The target is an enamine/imine deaminase from Pseudomonadota.

Target sequence: MTAKIRITSPHVAEAAPGLWSNCLQVGDSLYLSGLTSRANDGNTIDGADEYEQSRVIFTKIKHLVEAAGGHIDDVVTLTVFVTRMSGNQGVWRARREFFSGDFPACALVEVTSLAKPEILVEIQGQARLGASSAKPR

Starting minibinder sequence: VINIDFGNDLDEEDAAKFRRILSRLAYRVREEGISEEELETTFDNQARRFLGQDLSAPEVAAKYEKYIRRFREKLQ

Computed backbone of the complex, before any changes:
């Protein structure tokens, strides 16, 4: 039986009721909303550049995937939105700090703006629980 | 390794999946020292998947209480 389960983590603030879910699980698949480095106070955008903001975002993704019983390397795809392409190296630097083995499939695109001017990076993704279970050679 | 017997509450496929998730959670408890809140949140998320979405329903609550107790025993 396959149910849609909202995944929450004590480390990641949820949107107000009736807006969206940070993470939904259907079977072994996790669907992550586009996340930013917005602090749990709902106002502050943590991180001065794309690297720092991406580290906050990947920390949130890690917490949500772990709350579903998975591992960060269970993430199979990412879509990254940046407001300036020159920041892409900062995103890739942060990514290297969180993933091992075969990194998630990924697209990075530049957009005109995100929800606030201080938001330089937003990352959406999907994970498949158990994808990281294969042992390296 | 968490080897909880789910009896007739789960078929073998779901039981294997839940055990794998619980083994990962046990590893985090033992090796990473996660908080009680993190443990319960993760267990609750997966209990809704396998035991029933409404954890307050009497039938589901009974299963939940049984299996979280067994899981905690395996951690000791």
């Amino acid at each position: 039986m396959t149910a849609k389960i909202r995944i929450t983590s004590p480390h990641v603030a949820e949107a107000a009721p009736g807006l969206w879910s940070n993470c939904l699980q259907v079977g072994d698949s996790l669907y992550l909303s586009g996340l930013t480095s917005r602090a749990n106070d709902g106002n502050t955008i943590d991180g001065a550049d794309e690297y720092e903001q991406s580290r906050v975002i990947f920390t949130k993704i890690k917490h949500l995937v772990e709350a579903a019983g998975g591992h960060i390397d269970d993430v199979v795809t990412l879509t990254v939105f940046v407001t300036r392409m020159s920041g892409n190296q900062g995103v890739w630097r942060a990514r290297r700090e969180f993933f091992s083995g075969d990194f998630p499939a990924c697209a990075l695109v530049e957009v005109t703006s995100l929800a606030k001017p201080e938001i330089l990076v937003e990352i959406q993704g999907q994970a498949r629980l158990g994808a990281s279970s294969a042992k390296p050679r | 390794v968490i080897n909880i017997d789910f009896g007739n509450d789960l078929d073998e496929e779901d039981a294997a999946k839940f055990r794998r998730i619980l083994s990962r959670l046990a590893y985090r408890v033992r090796e990473e020292g996660i908080s009680e809140e993190e443990l319960e949140t993760t267990f609750d998320n997966q209990a809704r998947r396998f035991l029933g979405q409404d954890l307050s329903a009497p039938e589901v609550a009974a299963k939940y209480e049984k299996y979280i107790r067994r899981f905690r025993e395996k951690l000791q």

Every structure here is a prediction, and every statement about binding is inferred from those structures, with nothing measured.

## T42V

We begin with T42V, in the binder's second helix, and it is predicted to be tolerated. Threonine rests against the target's A67, and the similarly shaped valine does the same while also reaching G69. The hydroxyl seems dispensable, but removing it brings no clear gain, so we keep the starting design.

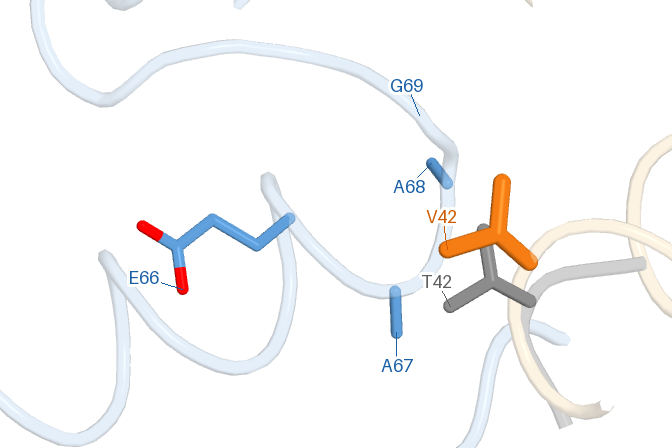
T42V beside target residues E66 to G69, with the old side chain in gray, the new one in orange and the target's residues in blue. These views use one predicted model apiece and draw its polar contacts as dashes; some don't hold up in repeat predictions, and the text doesn't count them.

## R49Y

Further along that helix, R49Y is predicted to improve binding. Arginine lies against the target's G27, hydrogen-bonds to its backbone and forms a salt bridge with D28. Tyrosine gives up the salt bridge, keeps the G27 interactions and spreads across A3, I5 and Q25. A broad ring probably suits this partly nonpolar patch better than a flexible, charged chain. This becomes the best design so far.

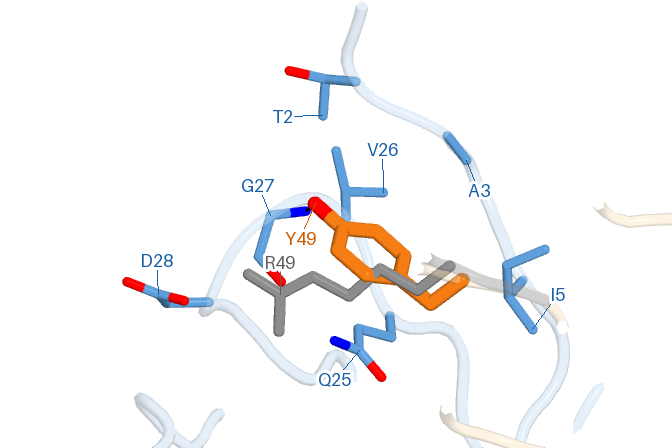
R49Y with target residues including A3, I5, Q25, G27 and D28.

## E32D and T41S

With E32D and T41S together, computed binding goes down. Shortening residue 32, in the first helix, withdraws a negative charge from near the target's E66, which ought to be harmless. Serine 41 gains a hydrogen bond to the target's T8 backbone but loses threonine's contact with P10. That lost packing may be the cost, though the pair cannot tell us. We keep neither.

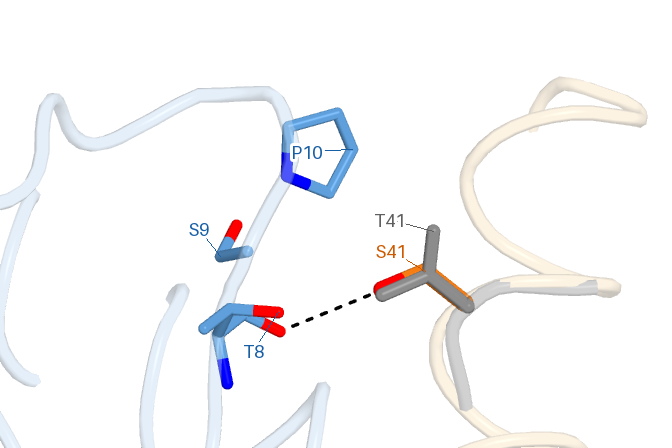
T41S next to the target's T8, S9 and P10.

## I21Y and N45G

The combination of I21Y and N45G is expected to reduce affinity sharply, and the variant cannot be placed reliably on the target. Isoleucine 21 only grazes the target's A68 and G69, whereas asparagine 45 sits against I7 and hydrogen-bonds to the backbone at T8 and A67. Crowding by tyrosine or the loss of those bonds could be responsible. Both mutations are dropped.

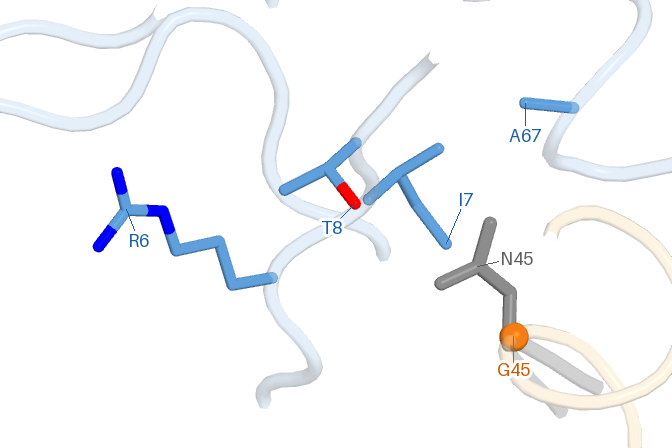
N45G with the target's R6, I7, T8 and A67.

## N45G

On its own, N45G is predicted to be severely damaging. The hydrogen bonds to the target's T8 and A67 vanish along with the I7 contact, leaving only a faint touch on I5. Asparagine's amide appears to tie two separate stretches of the target to the binder, and glycine may also destabilize the helix. This mutation could explain the previous result without any help from I21Y, so asparagine stays.

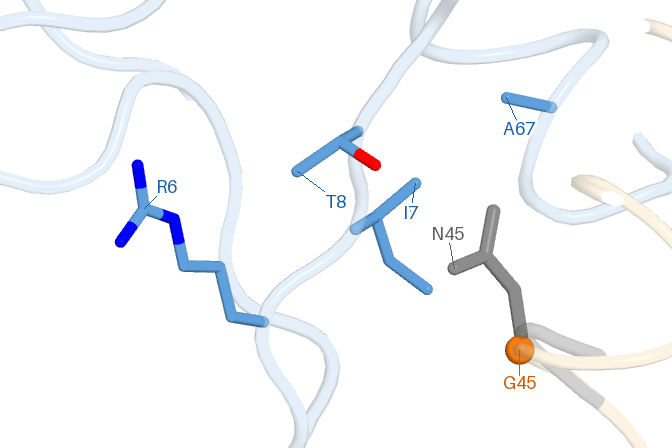
The single mutation N45G, facing target residues R6 to T8 and A67.

## E37T

Predicted binding is essentially unchanged by E37T, near the start of the second helix. Glutamate and threonine both lean on the target's P10, which suggests that this contact needs neither a charge nor a long side chain. The mutation is not carried forward.

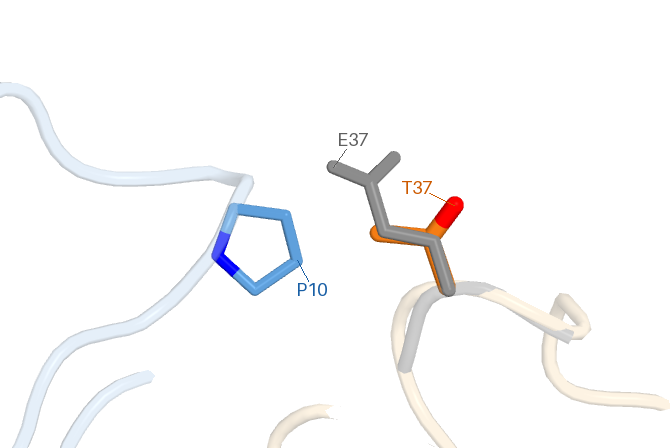
E37T beside the target's P10.

## I21G, V60L and K74A

When I21G, V60L and K74A arrive together, predicted binding is much stronger. Positions 60 and 74, in the third helix, have no lasting contact with the target before or after. Glycine 21 just brushes the target's G69, but its neighbors engage: the binder's R20 pairs with D28 and touches G130, and its R24 settles against G69. Meanwhile, the binder's Q46 loses its hydrogen bonds to Q25 and A68.

Removing isoleucine's bulk may let the first helix sit closer, although we cannot credit any one mutation. All three enter the best design so far.

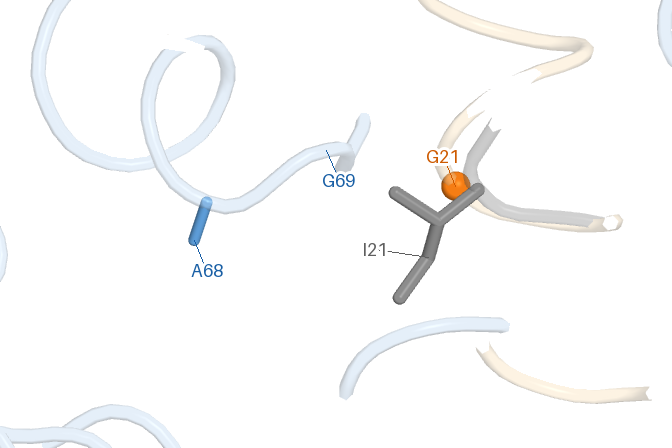
I21G opposite the target's A68 and G69.

## E32D

Now E32D comes alone, and it is predicted to be tolerated. Aspartate pulls back from the target's E66 and finds no regular partner. Elsewhere, the binder's R24 and Y27 gain contacts near the target's C-terminus, while R20 loses its salt bridge to D28. Easing the repulsion buys nothing evident, so E32 stays. This also points toward T41S as the earlier culprit, though the background has since changed.

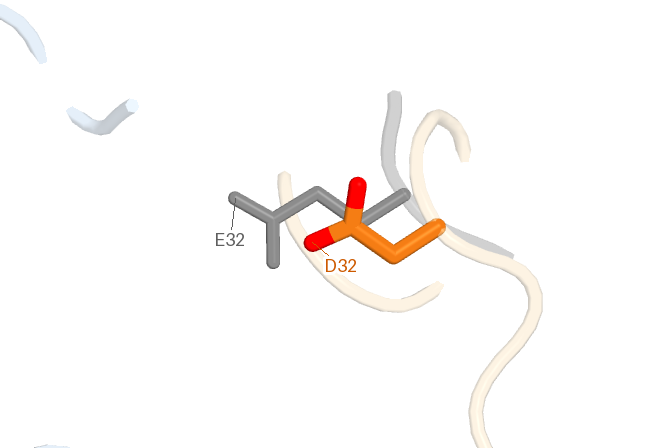
E32D, with no target residue near enough to be drawn.

## E38F

For E38F, in the second helix, computed binding falls steeply. Glutamate lies against the target's P10 and H11 and hydrogen-bonds to H11, despite being near the like-charged E66. With phenylalanine, no dependable binding arrangement emerges. The ring cannot supply that hydrogen bond and may be too bulky, so we retain glutamate.

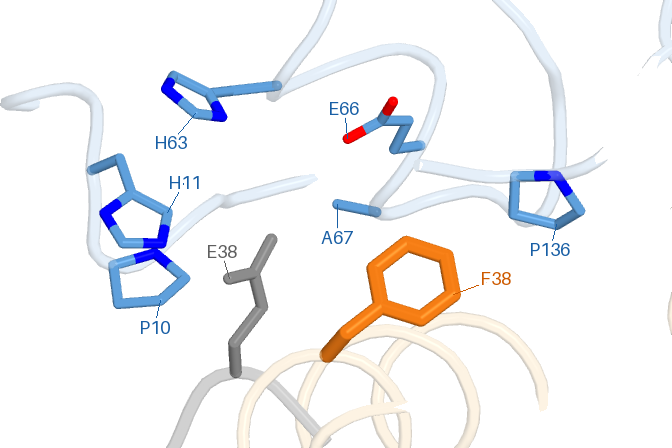
E38F among target residues including P10, H11, H63 and E66.

## T42I and N45L

Pairing T42I with N45L is predicted to impair binding severely, and the binder's position becomes uncertain. Leucine is about the size of asparagine but cannot hydrogen-bond to the target's T8 and A67 backbone, making it the likelier cause. Isoleucine might also crowd A67, even though valine was accommodated there. Neither is kept.

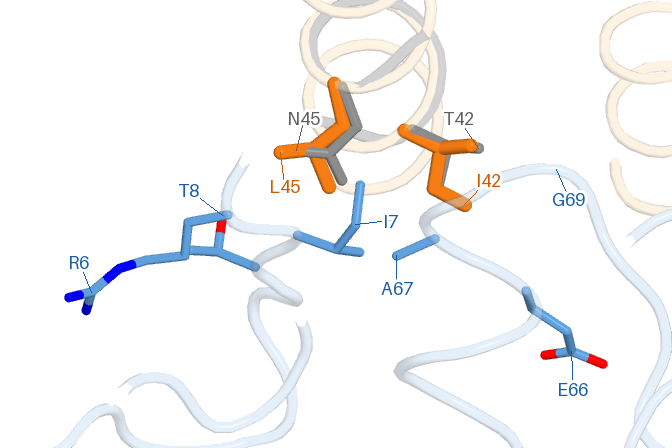
N45L and T42I, overlaid on the earlier design's pose, near the target's I7, T8, A67 and G69.

## E38Q

The mutation E38Q is expected to reduce affinity greatly, again leaving no trustworthy model of the complex. Glutamine has nearly the shape of glutamate and would remove the repulsion with the target's E66. Taken with the phenylalanine result, this suggests that the carboxylate itself matters, probably as the partner of the target's H11. Glutamate stays.

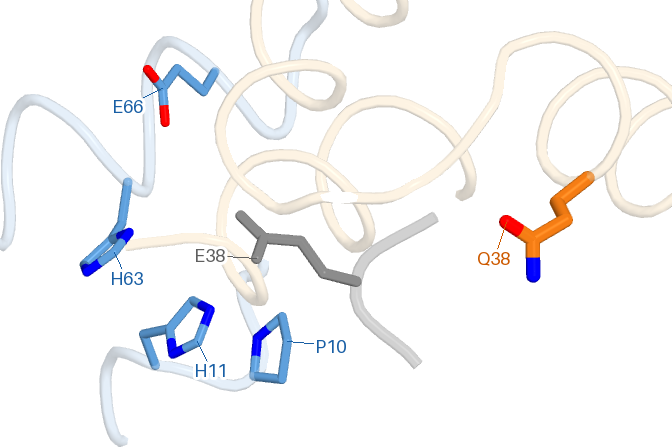
E38Q, superimposed on the earlier design's pose, with the target's P10, H11, H63 and E66.

## K17L, R20Q and R24Q

Predicted binding is weaker with K17L, R20Q and R24Q, all in the first helix. The binder's K17 and R20 form salt bridges with the target's D28, and R24 forms one with E66. Leucine 17 still touches D28 and glutamine 24 still touches G69, but glutamine 20 only skims the surface and the salt bridges are gone. These acidic target residues seem to favor positive partners, though we cannot say which loss matters most. The variant is set aside.

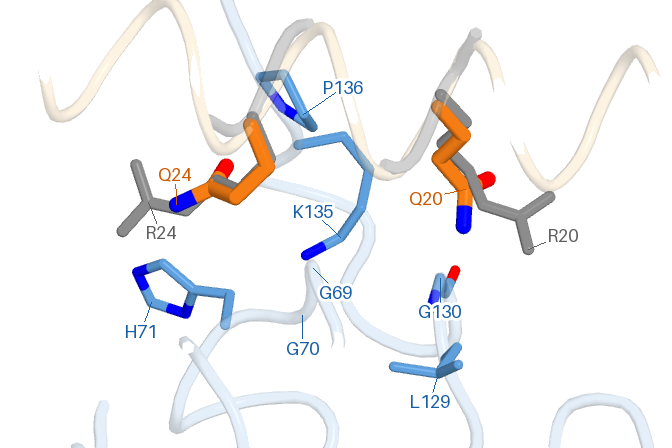
R24Q and R20Q near target residues including G69, H71, L129 and G130.

## Q46H

In the second helix, Q46H is predicted to be highly damaging. Glutamine fits against the target's A68, while histidine makes only glancing contact with A67 to G69. The binder's K17 and R20 also lose contacts with D28. Perhaps the rigid ring fits poorly and shifts the neighboring helix. We keep glutamine.

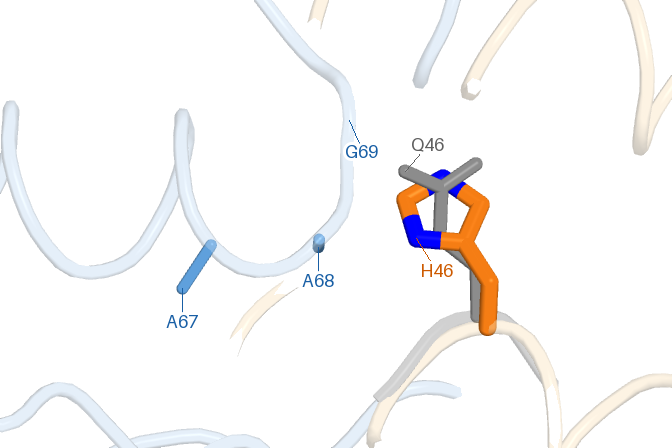
Q46H facing the target's A67, A68 and G69.

## G21L, E37L and N45R

Computed binding drops sharply with G21L, E37L and N45R, and the model cannot settle on a placement. Leucine 21 restores bulk beside the target's G69, leucine 37 alters a P10 contact, and arginine 45 replaces the compact amide that bonds to T8 and A67. The earlier results make position 45 the leading suspect, but it is not isolated here. None is adopted.

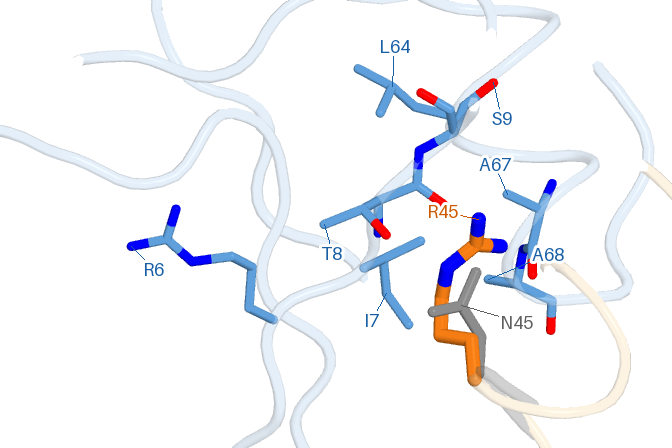
N45R, laid over the earlier design's pose, among target residues including I7, T8, L64 and A67.

## R24Q and R48K

Together, R24Q and R48K give much weaker predicted binding. Glutamine 24 touches the target's G69 and P136 but loses the E66 salt bridge and the H71 contact. In the second helix, arginine 48 lies along the target's I5 and hydrogen-bonds to the R6 backbone, whereas lysine hardly reaches I5 and makes no such bond. Keeping the charge may therefore be insufficient at 48, although either mutation could contribute. Both arginines stay.

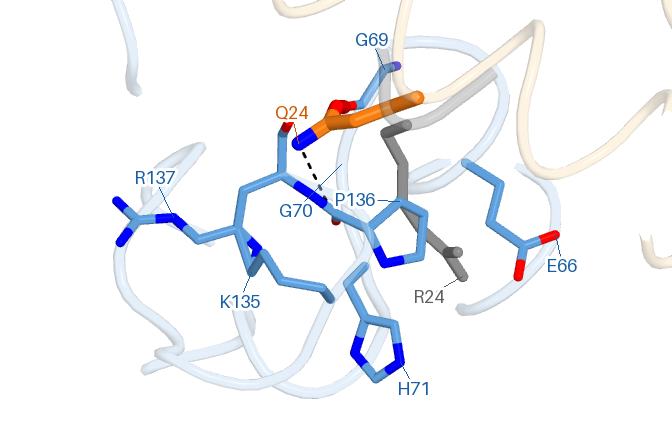
R24Q with target residues including E66, G69, H71 and P136.

## R28Q and T41S

The pair R28Q and T41S is expected to reduce affinity substantially. In the first helix, glutamine 28 still contacts the target's E66, but a neutral hydrogen bond replaces arginine's salt bridge. Serine 41 keeps the P10 contact this time, so lost packing cannot be a general explanation for T41S. The missing charge is a plausible cause, with serine possibly adding to it. We discard the pair.

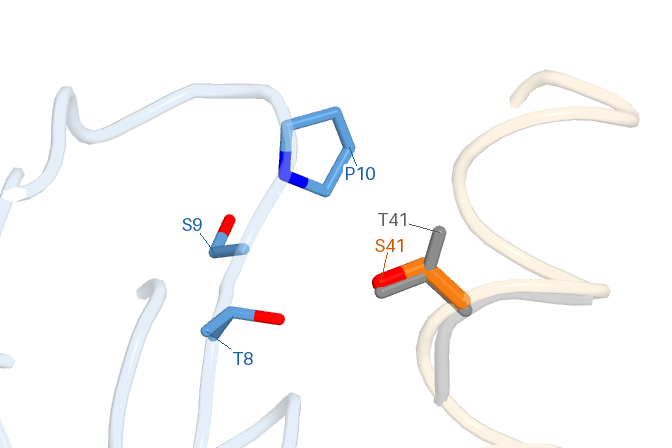
T41S alongside target residues T8 to P10.

## R24T, Y27E and R48K

With R24T, Y27E and R48K, predicted binding weakens. Threonine 24 retains the target's G69 but loses E66 and H71. Glutamate 27 gives up tyrosine's contact with the target's R137, and no salt bridge forms despite their opposite charges. Lysine 48 rests on I5 but again lacks the bond to R6. Any of these losses could matter, and the best design so far is unchanged.

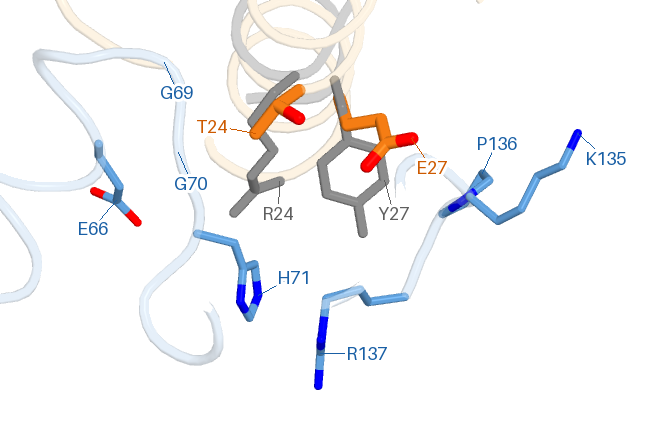
R24T and Y27E near target residues including E66, G69, H71 and R137.

## Y49F and E65K

The combination of Y49F and E65K is predicted to be advantageous. Phenylalanine keeps the contacts with the target's I5, Q25 and G27, trades A3 for M1, and gives up the hydrogen bond to G27. The ring, rather than its hydroxyl, seems to be what this patch needs. Position 65, in the third helix, has no persistent target contact, but a charge reversal can act indirectly, so the credit is uncertain. Both mutations join the best design so far.

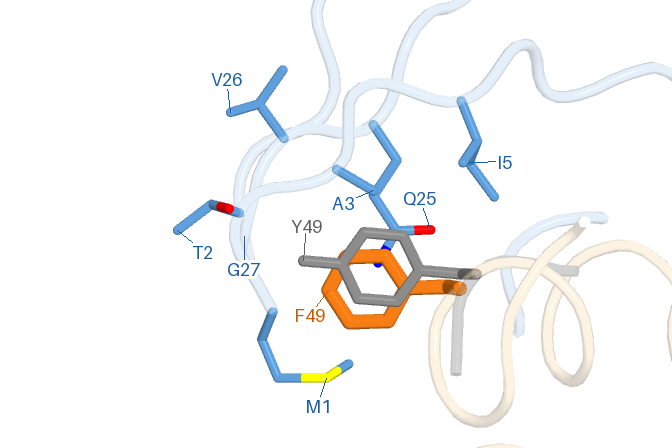
Y49F with target residues including M1, A3, I5, Q25 and G27.

## T41Q, T42H and R48I

Computed binding goes down markedly with T41Q, T42H and R48I, and no convincing complex is predicted. Larger side chains replace the threonines that meet the target's P10 and A67, and isoleucine cannot reproduce arginine's hydrogen bond to R6. Crowding and the lost bond are both plausible, but we cannot separate them. None is carried forward.

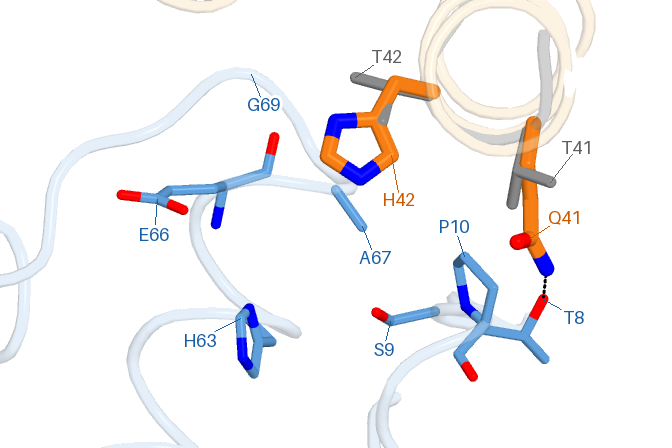
T41Q and T42H among target residues including T8, P10, H63 and A67.

## What the predictions favor

The best design overall carries I21G, R49F, V60L, E65K and K74A. Its interface is modelled with confidence, and its predicted binding is much stronger than that of the starting design.

Final sequence: VINIDFGNDLDEEDAAKFRRGLSRLAYRVREEGISEEELETTFDNQARFFLGQDLSAPELAAKYKKYIRRFREALQ

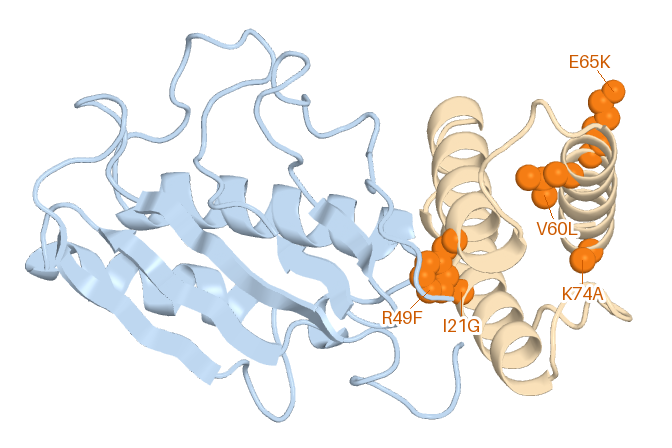
The final complex, with the target in pale blue, the binder in pale orange and the side chains that differ from the start as orange spheres.

The clearest preferences lie on the binder's second helix. The predictions favor asparagine at 45 to bond with the target's T8 and A67 backbone, glutamate at 38 for H11, glutamine at 46 against A68, and an aromatic ring at 49 over I5, Q25 and G27. With less certainty, they favor arginine at 48 for I5 and the R6 backbone, threonine at 41 beside P10, and a small branched residue at 42 against A67.

On the first helix, they favor positive side chains at 17, 24 and 28, facing the target's D28 and E66, and perhaps minimal bulk at 21, though this evidence comes from combined mutations. The salt bridge from the binder's R20 appears optional, since the final design lacks it, and positions 32 and 37 accept the shorter residues tried.

What the predictions discourage is replacing the polar side chains that hydrogen-bond to the target's H11 or to its backbone at R6, T8 and A67, even with close relatives, and putting bulky residues against A67 to G69. They also give no reason to remove every nearby like charge: the binder's E38 sits close to the target's E66, yet neutralizing it is predicted to be very costly.